The target is the 50S ribosomal protein L19 from Lactococcus, possibly just one domain of it.

Target sequence: MTQITIKNLITIDQQTETIHQTFSGDYYQKNQSHFLVYQNELAEKVVMKYDHEMLTITRFSTPSTLIKLHPKVSTQAVITTPVGQQVFDVKTKKHEMIPEGFKTDYEFFQGDTKIAQYALSVRFEEE

Starting binder sequence: SEEELRKLLRLILKQSVFKNNKEDIEEAFQLLVDFYIENGLEINPVDDEDSLFAKEFKELKKEVDELEKEKKKKKKGKDDDDDN

Predicted complex (target, then binder):
Amino acid sequence: MTQITIKNLITIDQQTETIHQTFSGDYYQKNQSHFLVYQNELAEKVVMKYDHEMLTITRFSTPSTLIKLHPKVSTQAVITTPVGQQVFDVKTKKHEMIPEGFKTDYEFFQGDTKIAQYALSVRFEEE
Amino acid sequence: SEEELRKLLRLILKQSVFKNNKEDIEEAFQLLVDFYIENGLEINPVDDEDSLFAKEFKELKKEVDELEKEKKKKKKGKDDDDDN
């Protein structure tokens, strides 16, 4: 049983919201990859898979969503909706592993327009 | 309008990883559908099998399922009372 603490500063239209959540979940390590697995408030499985190079956040809903975060290449986020897939370009400004967690700063774009900016910090504690 | 779409995209982006209740998600999706209809935009829903990242979803699900199975086997072999 692992306690997972998520802090995310989300800026849209120069207005910032702070997300601060704590979930009980699981931590796994396979080779250099780290996995944080928890259920959100909708009982949907969320997987944060990370290493020193990148982070992938996947929400296993129906339909599922994915955010790929890599500081050295442009990536995409896919959110499936009733009207189809909504794809956003992602620019990752910083991705840093820390003891028992990570910090990742990233921006979402629609075309050339930045629509959201994130400062994500995730930490875990084995119980 | 552009502002309406931005508001809808903001709602959807908040729901991608972070908490929202079911009613809020369904409301945001309905607003998006209404926006597409009102603006004559094409609605083209997809299943996970047809999604842009379908391969990545399947591979990750398999990886996590295997890790969960291994943890259960290891826990069962070490701990007879099934406590965490």
């Amino acid at each position: 049983m692992t306690q997972i603490t998520i802090k995310n500063l989300i800026t849209i239209d120069q207005q910032t919201e702070t997300i601060h959540q704590t979930f009980s979940g699981d931590y796994y390590q396979k080779n250099q990859s780290h996995f944080l697995v928890y259920q959100n408030e909708l009982a949907e499985k969320v997987v944060m898979k990370y290493d020193h190079e990148m982070l992938t956040i996947t929400r296993f809903s129906t339909p599922s969503t994915l955010i790929k975060l890599h500081p050295k290449v442009s990536t995409q986020a896919v959110i499936t909706t009733p009207v189809g897939q909504q794809v956003f370009d992602v620019k990752t400004k910083k991705h840093e592993m820390i003891p028992e967690g990570f910090k990742t700063d990233y921006e979402f774009f629609q075309g050339d327009t930045k629509i959201a900016q994130y400062a994500l910090s995730v930490r875990f504690e084995e119980e | 309008s552009e502002e309406e779409l931005r508001k809808l995209l903001r709602l959807i982006l908040k729901q991608s990883v972070f908490k929202n209740n079911k009613e809020d998600i369904e409301e945001a999706f309905q607003l998006l559908v209404d926006f597409y209809i009102e603006n004559g935009l094409e609605i083209n829903p997809v299943d996970d099998e047809d999604s842009l990242f379908a391969k990545e979803f399947k591979e990750l699900k398999k990886e996590v399922d295997e890790l969960e199975k291994e943890k259960k086997k290891k826990k069962k072999g070490k701990d007879d009372d099934d406590d965490n």

All structures and outcomes here come from prediction rather than measurement, so real binding may differ.

## Variant 1: L9K, L32A, F57Y

What do L9K, L32A and F57Y do to the starting binder, our first reference? In helix 1, L9 touches target F88; in helix 2, L32 meets target T81 and V83; in helix 3, F57 rests against target T58, S64, T65 and L66.

The variant ranks worse and is set aside. It has no reliable placement on the target, so its contacts cannot be read. Charging one hydrophobic contact and shrinking another may be responsible, but the three effects cannot be separated.

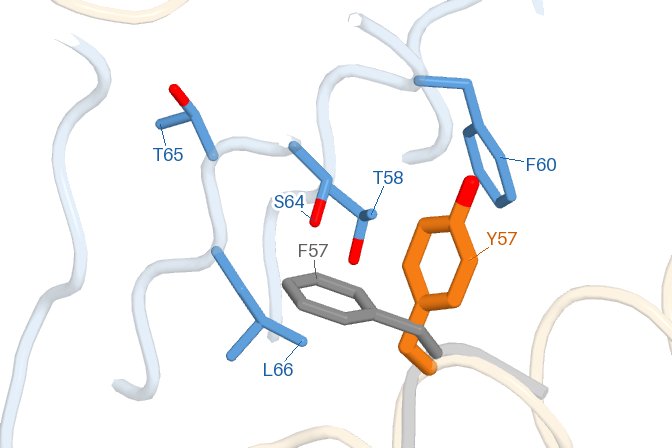
F57Y near target T58, F60, S64, T65 and L66, with the old side chain gray, the new one orange and target residues blue. The close-ups each come from a single predicted structure, whose polar contacts are dashed; the text goes by what most predictions agree on, which may be fewer bonds.

## Variant 2: Q15Y, E68V

How does the binder respond to Q15Y and E68V? Its Q15 grazes target R59, while E68 touches target Y28 and forms a salt bridge with target K45.

Predicted binding is about the same, and the reference stays. The tyrosine finds no lasting partner, and the valine keeps only target Y28, suggesting that the salt bridge is dispensable here.

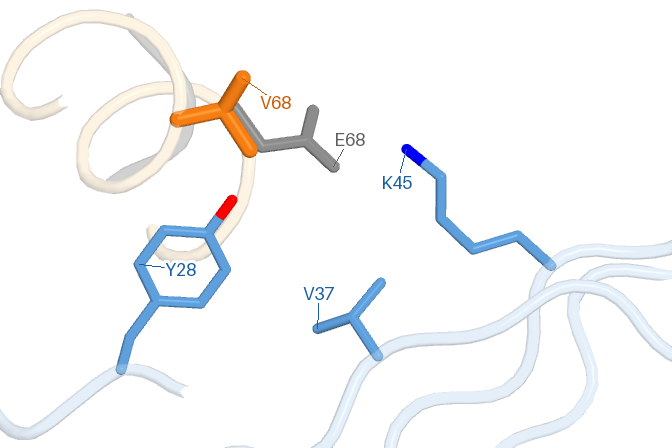
E68V beside target Y28, V37 and K45.

## Variant 3: K22V, E63W

What follows from K22V with E63W? Binder K22 brushes target L42, and E63 lies against target F35 while pairing with target K49.

The variant is predicted to impair binding severely and is dropped. No dependable bound structure emerges. A bulky tryptophan in place of a charge partner is a plausible cause, though K22V may contribute.

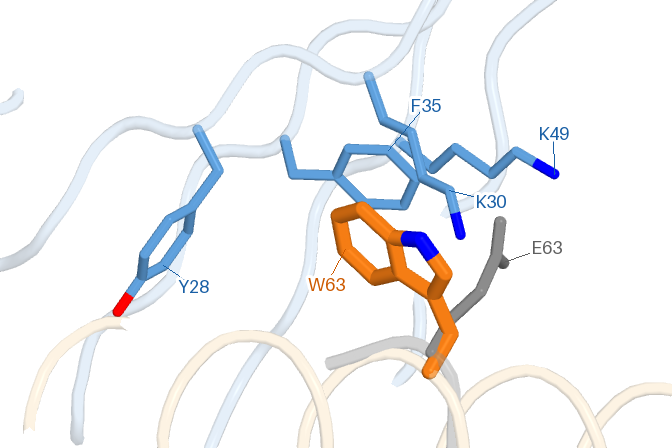
E63W among target Y28, K30, F35 and K49.

## Variant 4: L9F, F29M

What if two hydrophobic residues change, through L9F and F29M? Binder L9 contacts target F88, and F29 covers target T81 and P82.

The ranking hardly moves, so neither is kept. F9 touches target Q86 instead of F88, while M29 retains both partners. A flexible nonpolar chain apparently can stand in for the ring at position 29.

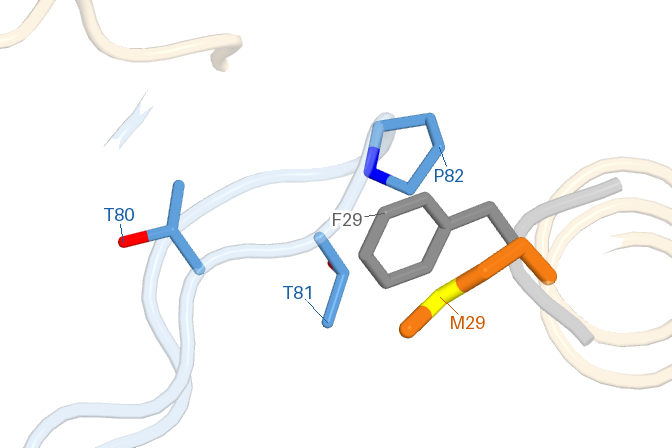
F29M next to target T80, T81 and P82.

## Variant 5: S51N, L60F, K61R

How do S51N, L60F and K61R fare together? The binder's loop residue S51 skims target Q85, L60 sits on target V47, T58 and F60, and K61 also meets target F60.

The modelled interface is about as good as before, and the reference stands. N51 hydrogen bonds to target T80, the new phenylalanine adds target K49, and R61 keeps its partner. Binder F53 and F57 lose contact with target K68 and T65 respectively, perhaps offsetting those gains.

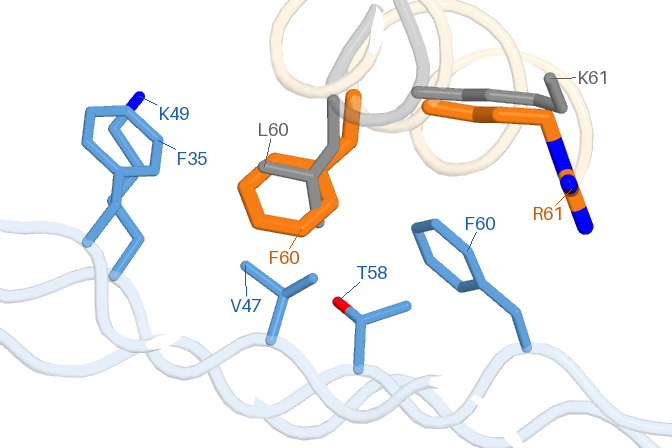
L60F and K61R with target F35, V47, K49, T58 and F60.

## Variant 6: F18I, F29I

What happens when F18I and F29I exchange rings for branched chains? Binder F18 touches target N8 and I10, and F29 touches target T81 and P82.

The variant ranks about level and is not adopted. I18 meets target I10 and E17, and I29 meets target P63 and P82. Both sites seem to accept a smaller hydrophobic residue.

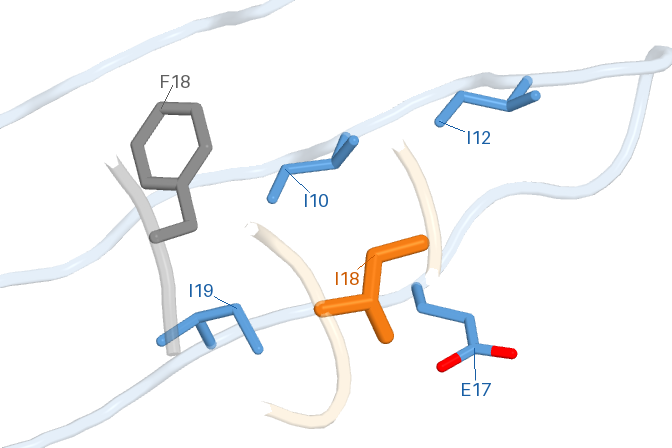
F18I near target I10, I12, E17 and I19, with the old binder laid onto the new pose.

## Variant 7: K22R, S51N

Do K22R and S51N alter the picture? Binder K22 and S51 have only glancing contacts, with target L42 and Q85 respectively.

Predicted binding stays much the same, as does the reference. R22 settles against target L42, but N51 remains marginal, without the hydrogen bond seen in variant 5. These polar exchanges at the rim appear to matter little.

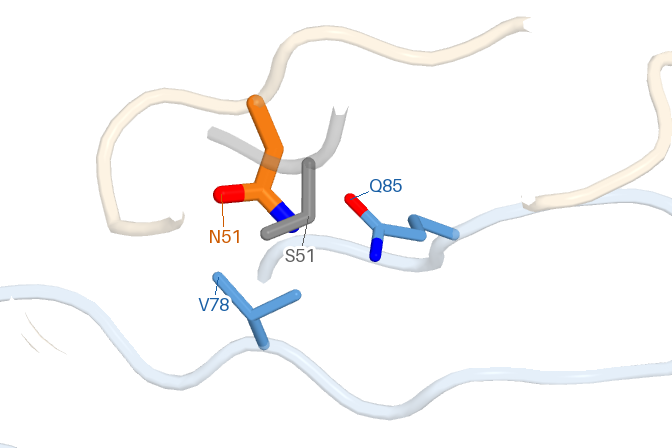
S51N beside target V78 and Q85.

## Variant 8: L5A, E42A, E68I

What comes of L5A, E42A and E68I? Binder L5 and E42 lightly touch target Q110 and V83 respectively, while E68 contacts target Y28 and K45.

The variant ranks far worse and is discarded, with no trustworthy pose to inspect. The old contacts do not explain this: two were faint, and variant 2 lost the salt bridge without evident cost.

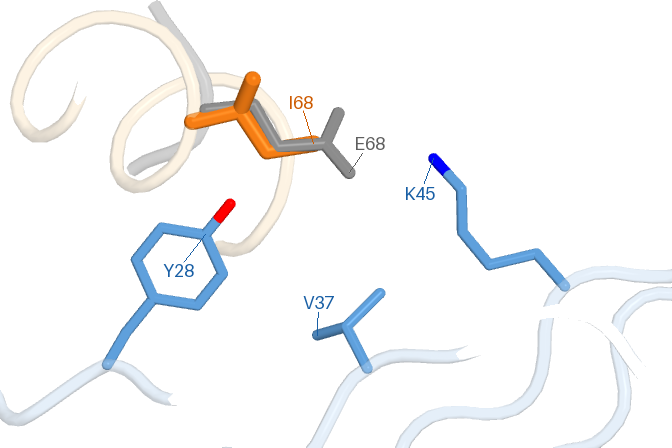
E68I near target Y28, V37 and K45.

## Variant 9: V17F, S51G

What is the effect of V17F with S51G? In helix 1, V17 touches target I57, and in the loop, S51 grazes target Q85.

The modelled interface improves, and this variant becomes the reference. F17 reaches across target I57, T58, R59, T65, L66, I67 and I79, while G51 stays peripheral. The ring probably fills a largely hydrophobic space that valine left open, although the glycine's share is not isolated.

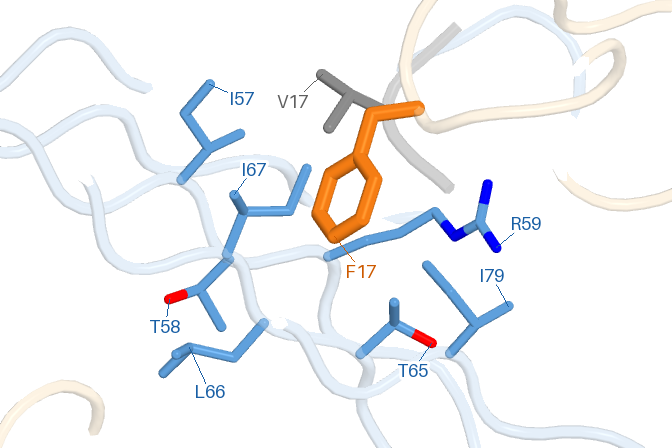
V17F among target I57, T58, R59, T65, L66, I67 and I79.

## Variant 10: D48P, L52I, F57Y

How does this reference take D48P, L52I and F57Y? Binder D48 touches target P63 and hydrogen bonds to target S64. L52 meets target V78 and V87, with a backbone hydrogen bond to target Q85. F57 lies on target T58, S64, T65 and L66.

The variant is predicted to strengthen binding, and all three replacements carry forward. P48 touches target S64 without the hydrogen bonds, I52 keeps target V78 and the backbone bond, and Y57 rests on target T58 and F60. The contacts offer no clear explanation, though proline may stiffen the loop. F57Y, also present in variant 1, is evidently acceptable in this company.

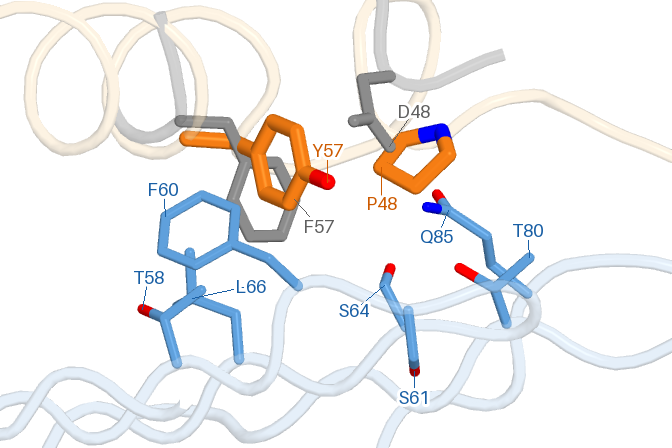
F57Y and D48P near target T58, F60, S64, L66, T80 and Q85.

## Variant 11: F18I, F53G, L67Y

Where do F18I, F53G and L67Y lead? Binder F18 now contacts target I10, I12 and E17. F53 spreads over target L66, K68, Q76 and V78, and L67 touches target Y28, K30 and F35.

This variant ranks better and takes over as the reference. I18 keeps target I10 and E17, G53 only brushes target L66, and Y67 meets target D26 and Y28. Binder E63 also gains a hydrogen bond to target Y28. Removing a well-connected ring may let the loop and helix 3 settle differently, but no replacement can be credited alone.

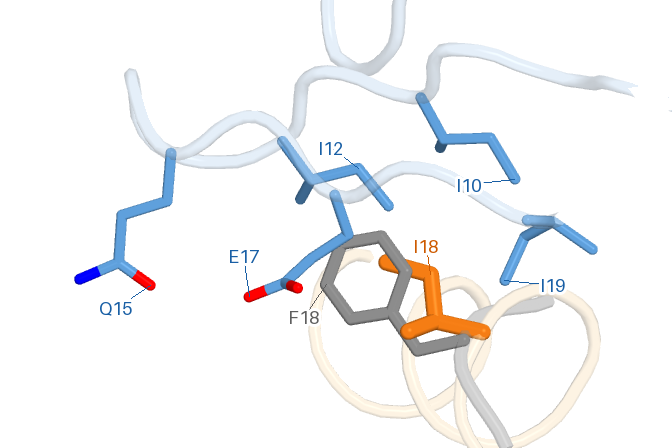
F18I with target I10, I12, Q15, E17 and I19.

## Variant 12: L9F, I18K, E68D

What do L9F, I18K and E68D bring? Binder L9 lies against target Q86 and F88, I18 against target I10 and E17, and E68 pairs with target K45.

The variant is predicted to weaken binding sharply and is rejected; it cannot be placed with confidence. L9F was tolerated on an earlier reference, so suspicion falls on the charge introduced beside hydrophobic target I10. The shorter acid at position 68 could also contribute.

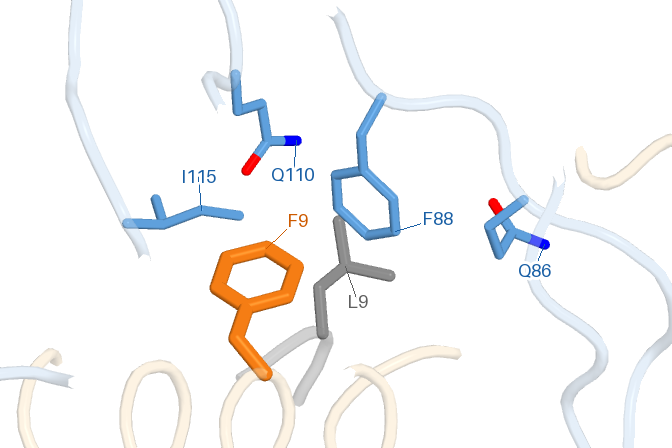
L9F near target Q86, F88, Q110 and I115.

## Variant 13: E2Y, S16L

What changes with E2Y and S16L, both in helix 1? Binder E2 has no persistent partner, and S16 makes a backbone hydrogen bond to target R59.

The pair is predicted to improve binding and becomes the reference. Y2 likewise stays clear of the target, while L16 keeps the bond and adds target P63 and I79. That extra nonpolar packing is the likelier cause, though neither replacement is tested alone.

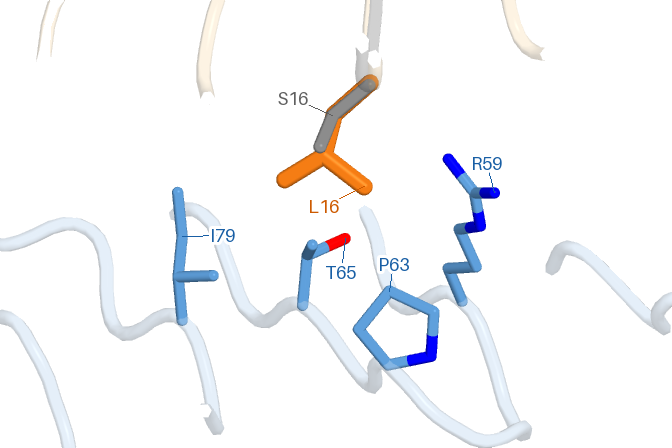
S16L beside target R59, P63, T65 and I79.

## Variant 14: L5Y, F29L, I43A

How do L5Y, F29L and I43A compare with the reference? Binder L5 skims target Q110, F29 covers target P63, T81 and P82, and I43 touches target V83.

The variant ranks about the same and is not kept. Y5 hydrogen bonds to target Q86, while L29 and A43 preserve their contacts. Binder L13 loses target I115, among other shifts, so gains and losses may balance.

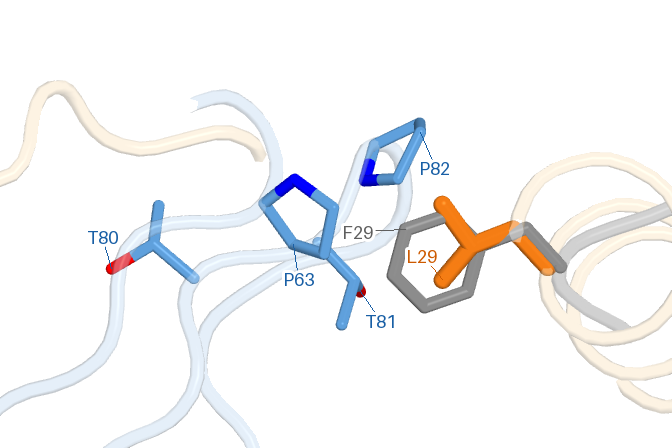
F29L against target P63, T80, T81 and P82.

## Variant 15: I25L, Y57N

What results from I25L and Y57N? Binder I25 contacts target P63, and Y57 lies on target T58 and F60.

The modelled interface deteriorates, so the reference remains. L25 keeps its partner, but N57 holds only target T58, and binder P48 and I52 also lose contacts. A small polar residue probably cannot cover this surface as either aromatic ring did, although I25L may share the blame.

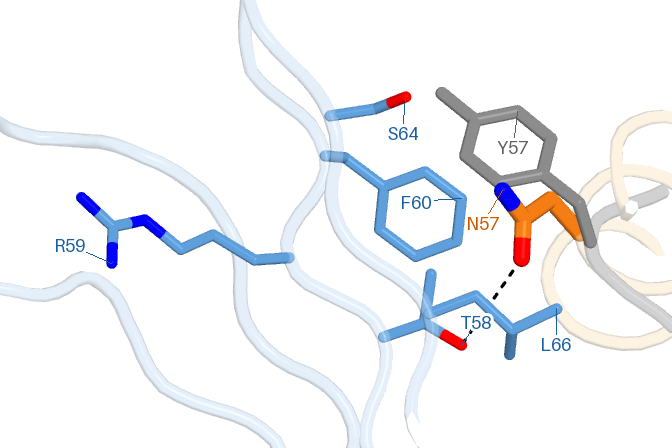
Y57N near target T58, R59, F60, S64 and L66.

## Variant 16: N20K, Y67L

What happens with N20K and Y67L? The binder's loop residue N20 hydrogen bonds to target E41 and R59 and touches target L42, while Y67 meets target D26 and Y28.

Predicted binding is essentially unchanged, and the reference stays. K20 forms a salt bridge with target E41 and a hydrogen bond to target Q21. L67 returns to target Y28, K30 and F35. One set of contacts seems to substitute for another.

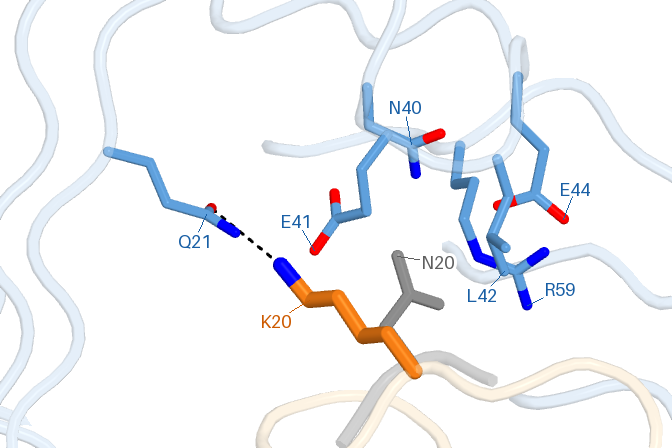
N20K with target Q21, E41, L42 and R59.

## Variant 17: F29L, E56D

Does it matter if F29L and E56D shorten two side chains? Binder F29 covers target P63, T81 and P82, while E56 touches target L66 and pairs with target K68.

The ranking holds steady, and neither is adopted. L29 retains its partners and D56 preserves the salt bridge, suggesting that chemical character matters more than exact size here.

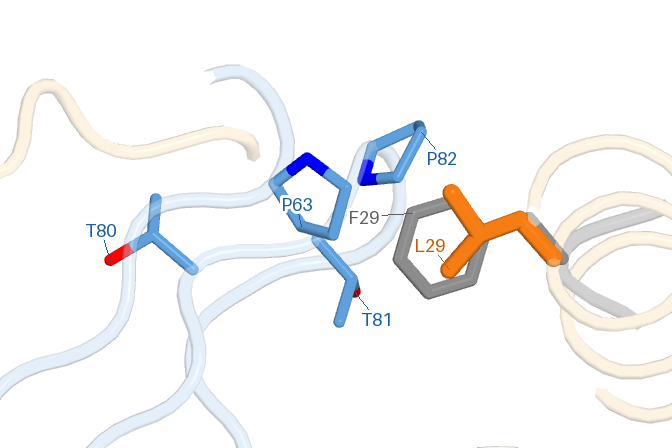
F29L beside target P63, T80, T81 and P82.

## Variant 18: R10I, I43A, L60T

What is the response to R10I, I43A and L60T? Binder R10 contacts target I12 and I115 and forms a salt bridge with target D13. I43 touches target V83, and L60 meets target K49 and T56.

The modelled interface neither improves nor deteriorates appreciably, and the reference is retained. The isoleucine at position 10 only grazes the old partners, A43 still reaches target V83, and T60 shifts to target V47 and F60. None of the original side chains appears essential.

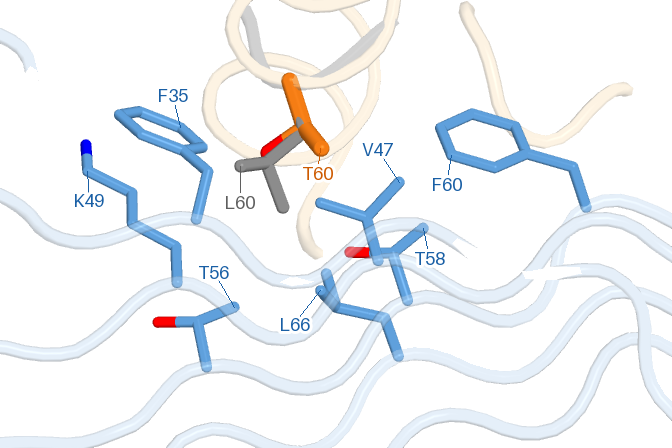
L60T among target V47, K49, T56, T58 and F60.

## Variant 19: N20K, N21T, Y67L

What if N21T accompanies N20K and Y67L? Binder N21 has no regular partner, N20 contacts target E41, L42 and R59, and Y67 contacts target D26 and Y28.

The variant ranks about level, leaving the reference in place. K20 again pairs with target E41, L67 regains target K30 and F35, and T21 brushes target L42. The resemblance to variant 16 suggests that threonine adds little.

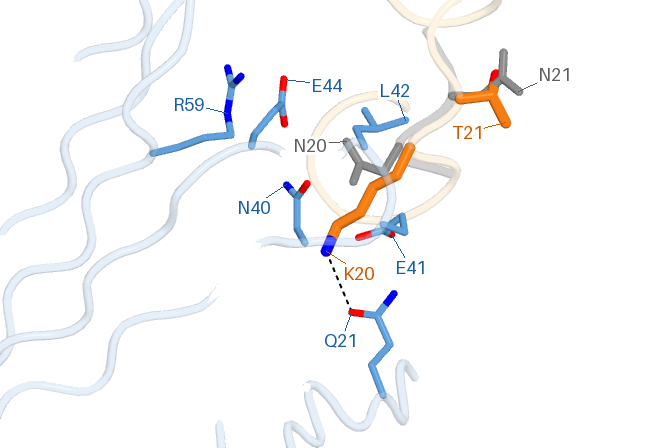
N20K and N21T near target Q21, E41, L42 and R59.

## What the predictions favor

The best design is variant 13, which ranks far better than the start and has a confidently predicted interface. It carries E2Y, S16L, V17F, F18I, D48P, S51G, L52I, F53G, F57Y and L67Y.

Final binder sequence: SYEELRKLLRLILKQLFIKNNKEDIEEAFQLLVDFYIENGLEINPVDPEDGIGAKEYKELKKEVDEYEKEKKKKKKGKDDDDDN

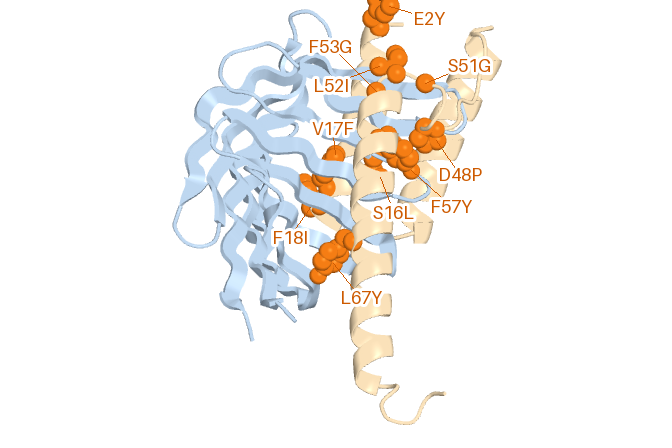
The final complex, with the target pale blue, the binder pale orange and side chains that differ from the start as orange spheres.

In helix 1, the predictions favor hydrophobic side chains: leucine at 16 against target P63 and I79, and an aromatic ring at 17, which finally rests on target I67 and Y118. Binder L9 and L13 cover target F88, while I18 meets target I10.

In helix 2, position 29 accepts various nonpolar residues near target P82, and L32, V33 and Y36 surround target V83. The following loop makes backbone hydrogen bonds to target V83 and Q85, and accommodates proline at 48 and glycines at 51 and 53.

In helix 3, an aromatic residue is favored at 57, over target T58 and F60, while 60 and 67 are more permissive. Acidic residues at 56, 63 and 68 face target lysines, though the salt bridge from 68 seems optional.

The predictions argue against lysine at 9 or 18, alanine at 32, asparagine at 57 and tryptophan at 63. Each appeared only alongside other replacements, so these cautions are inferences. Overall, they favor filling the target's hydrophobic patches over adding polar contacts at the rim.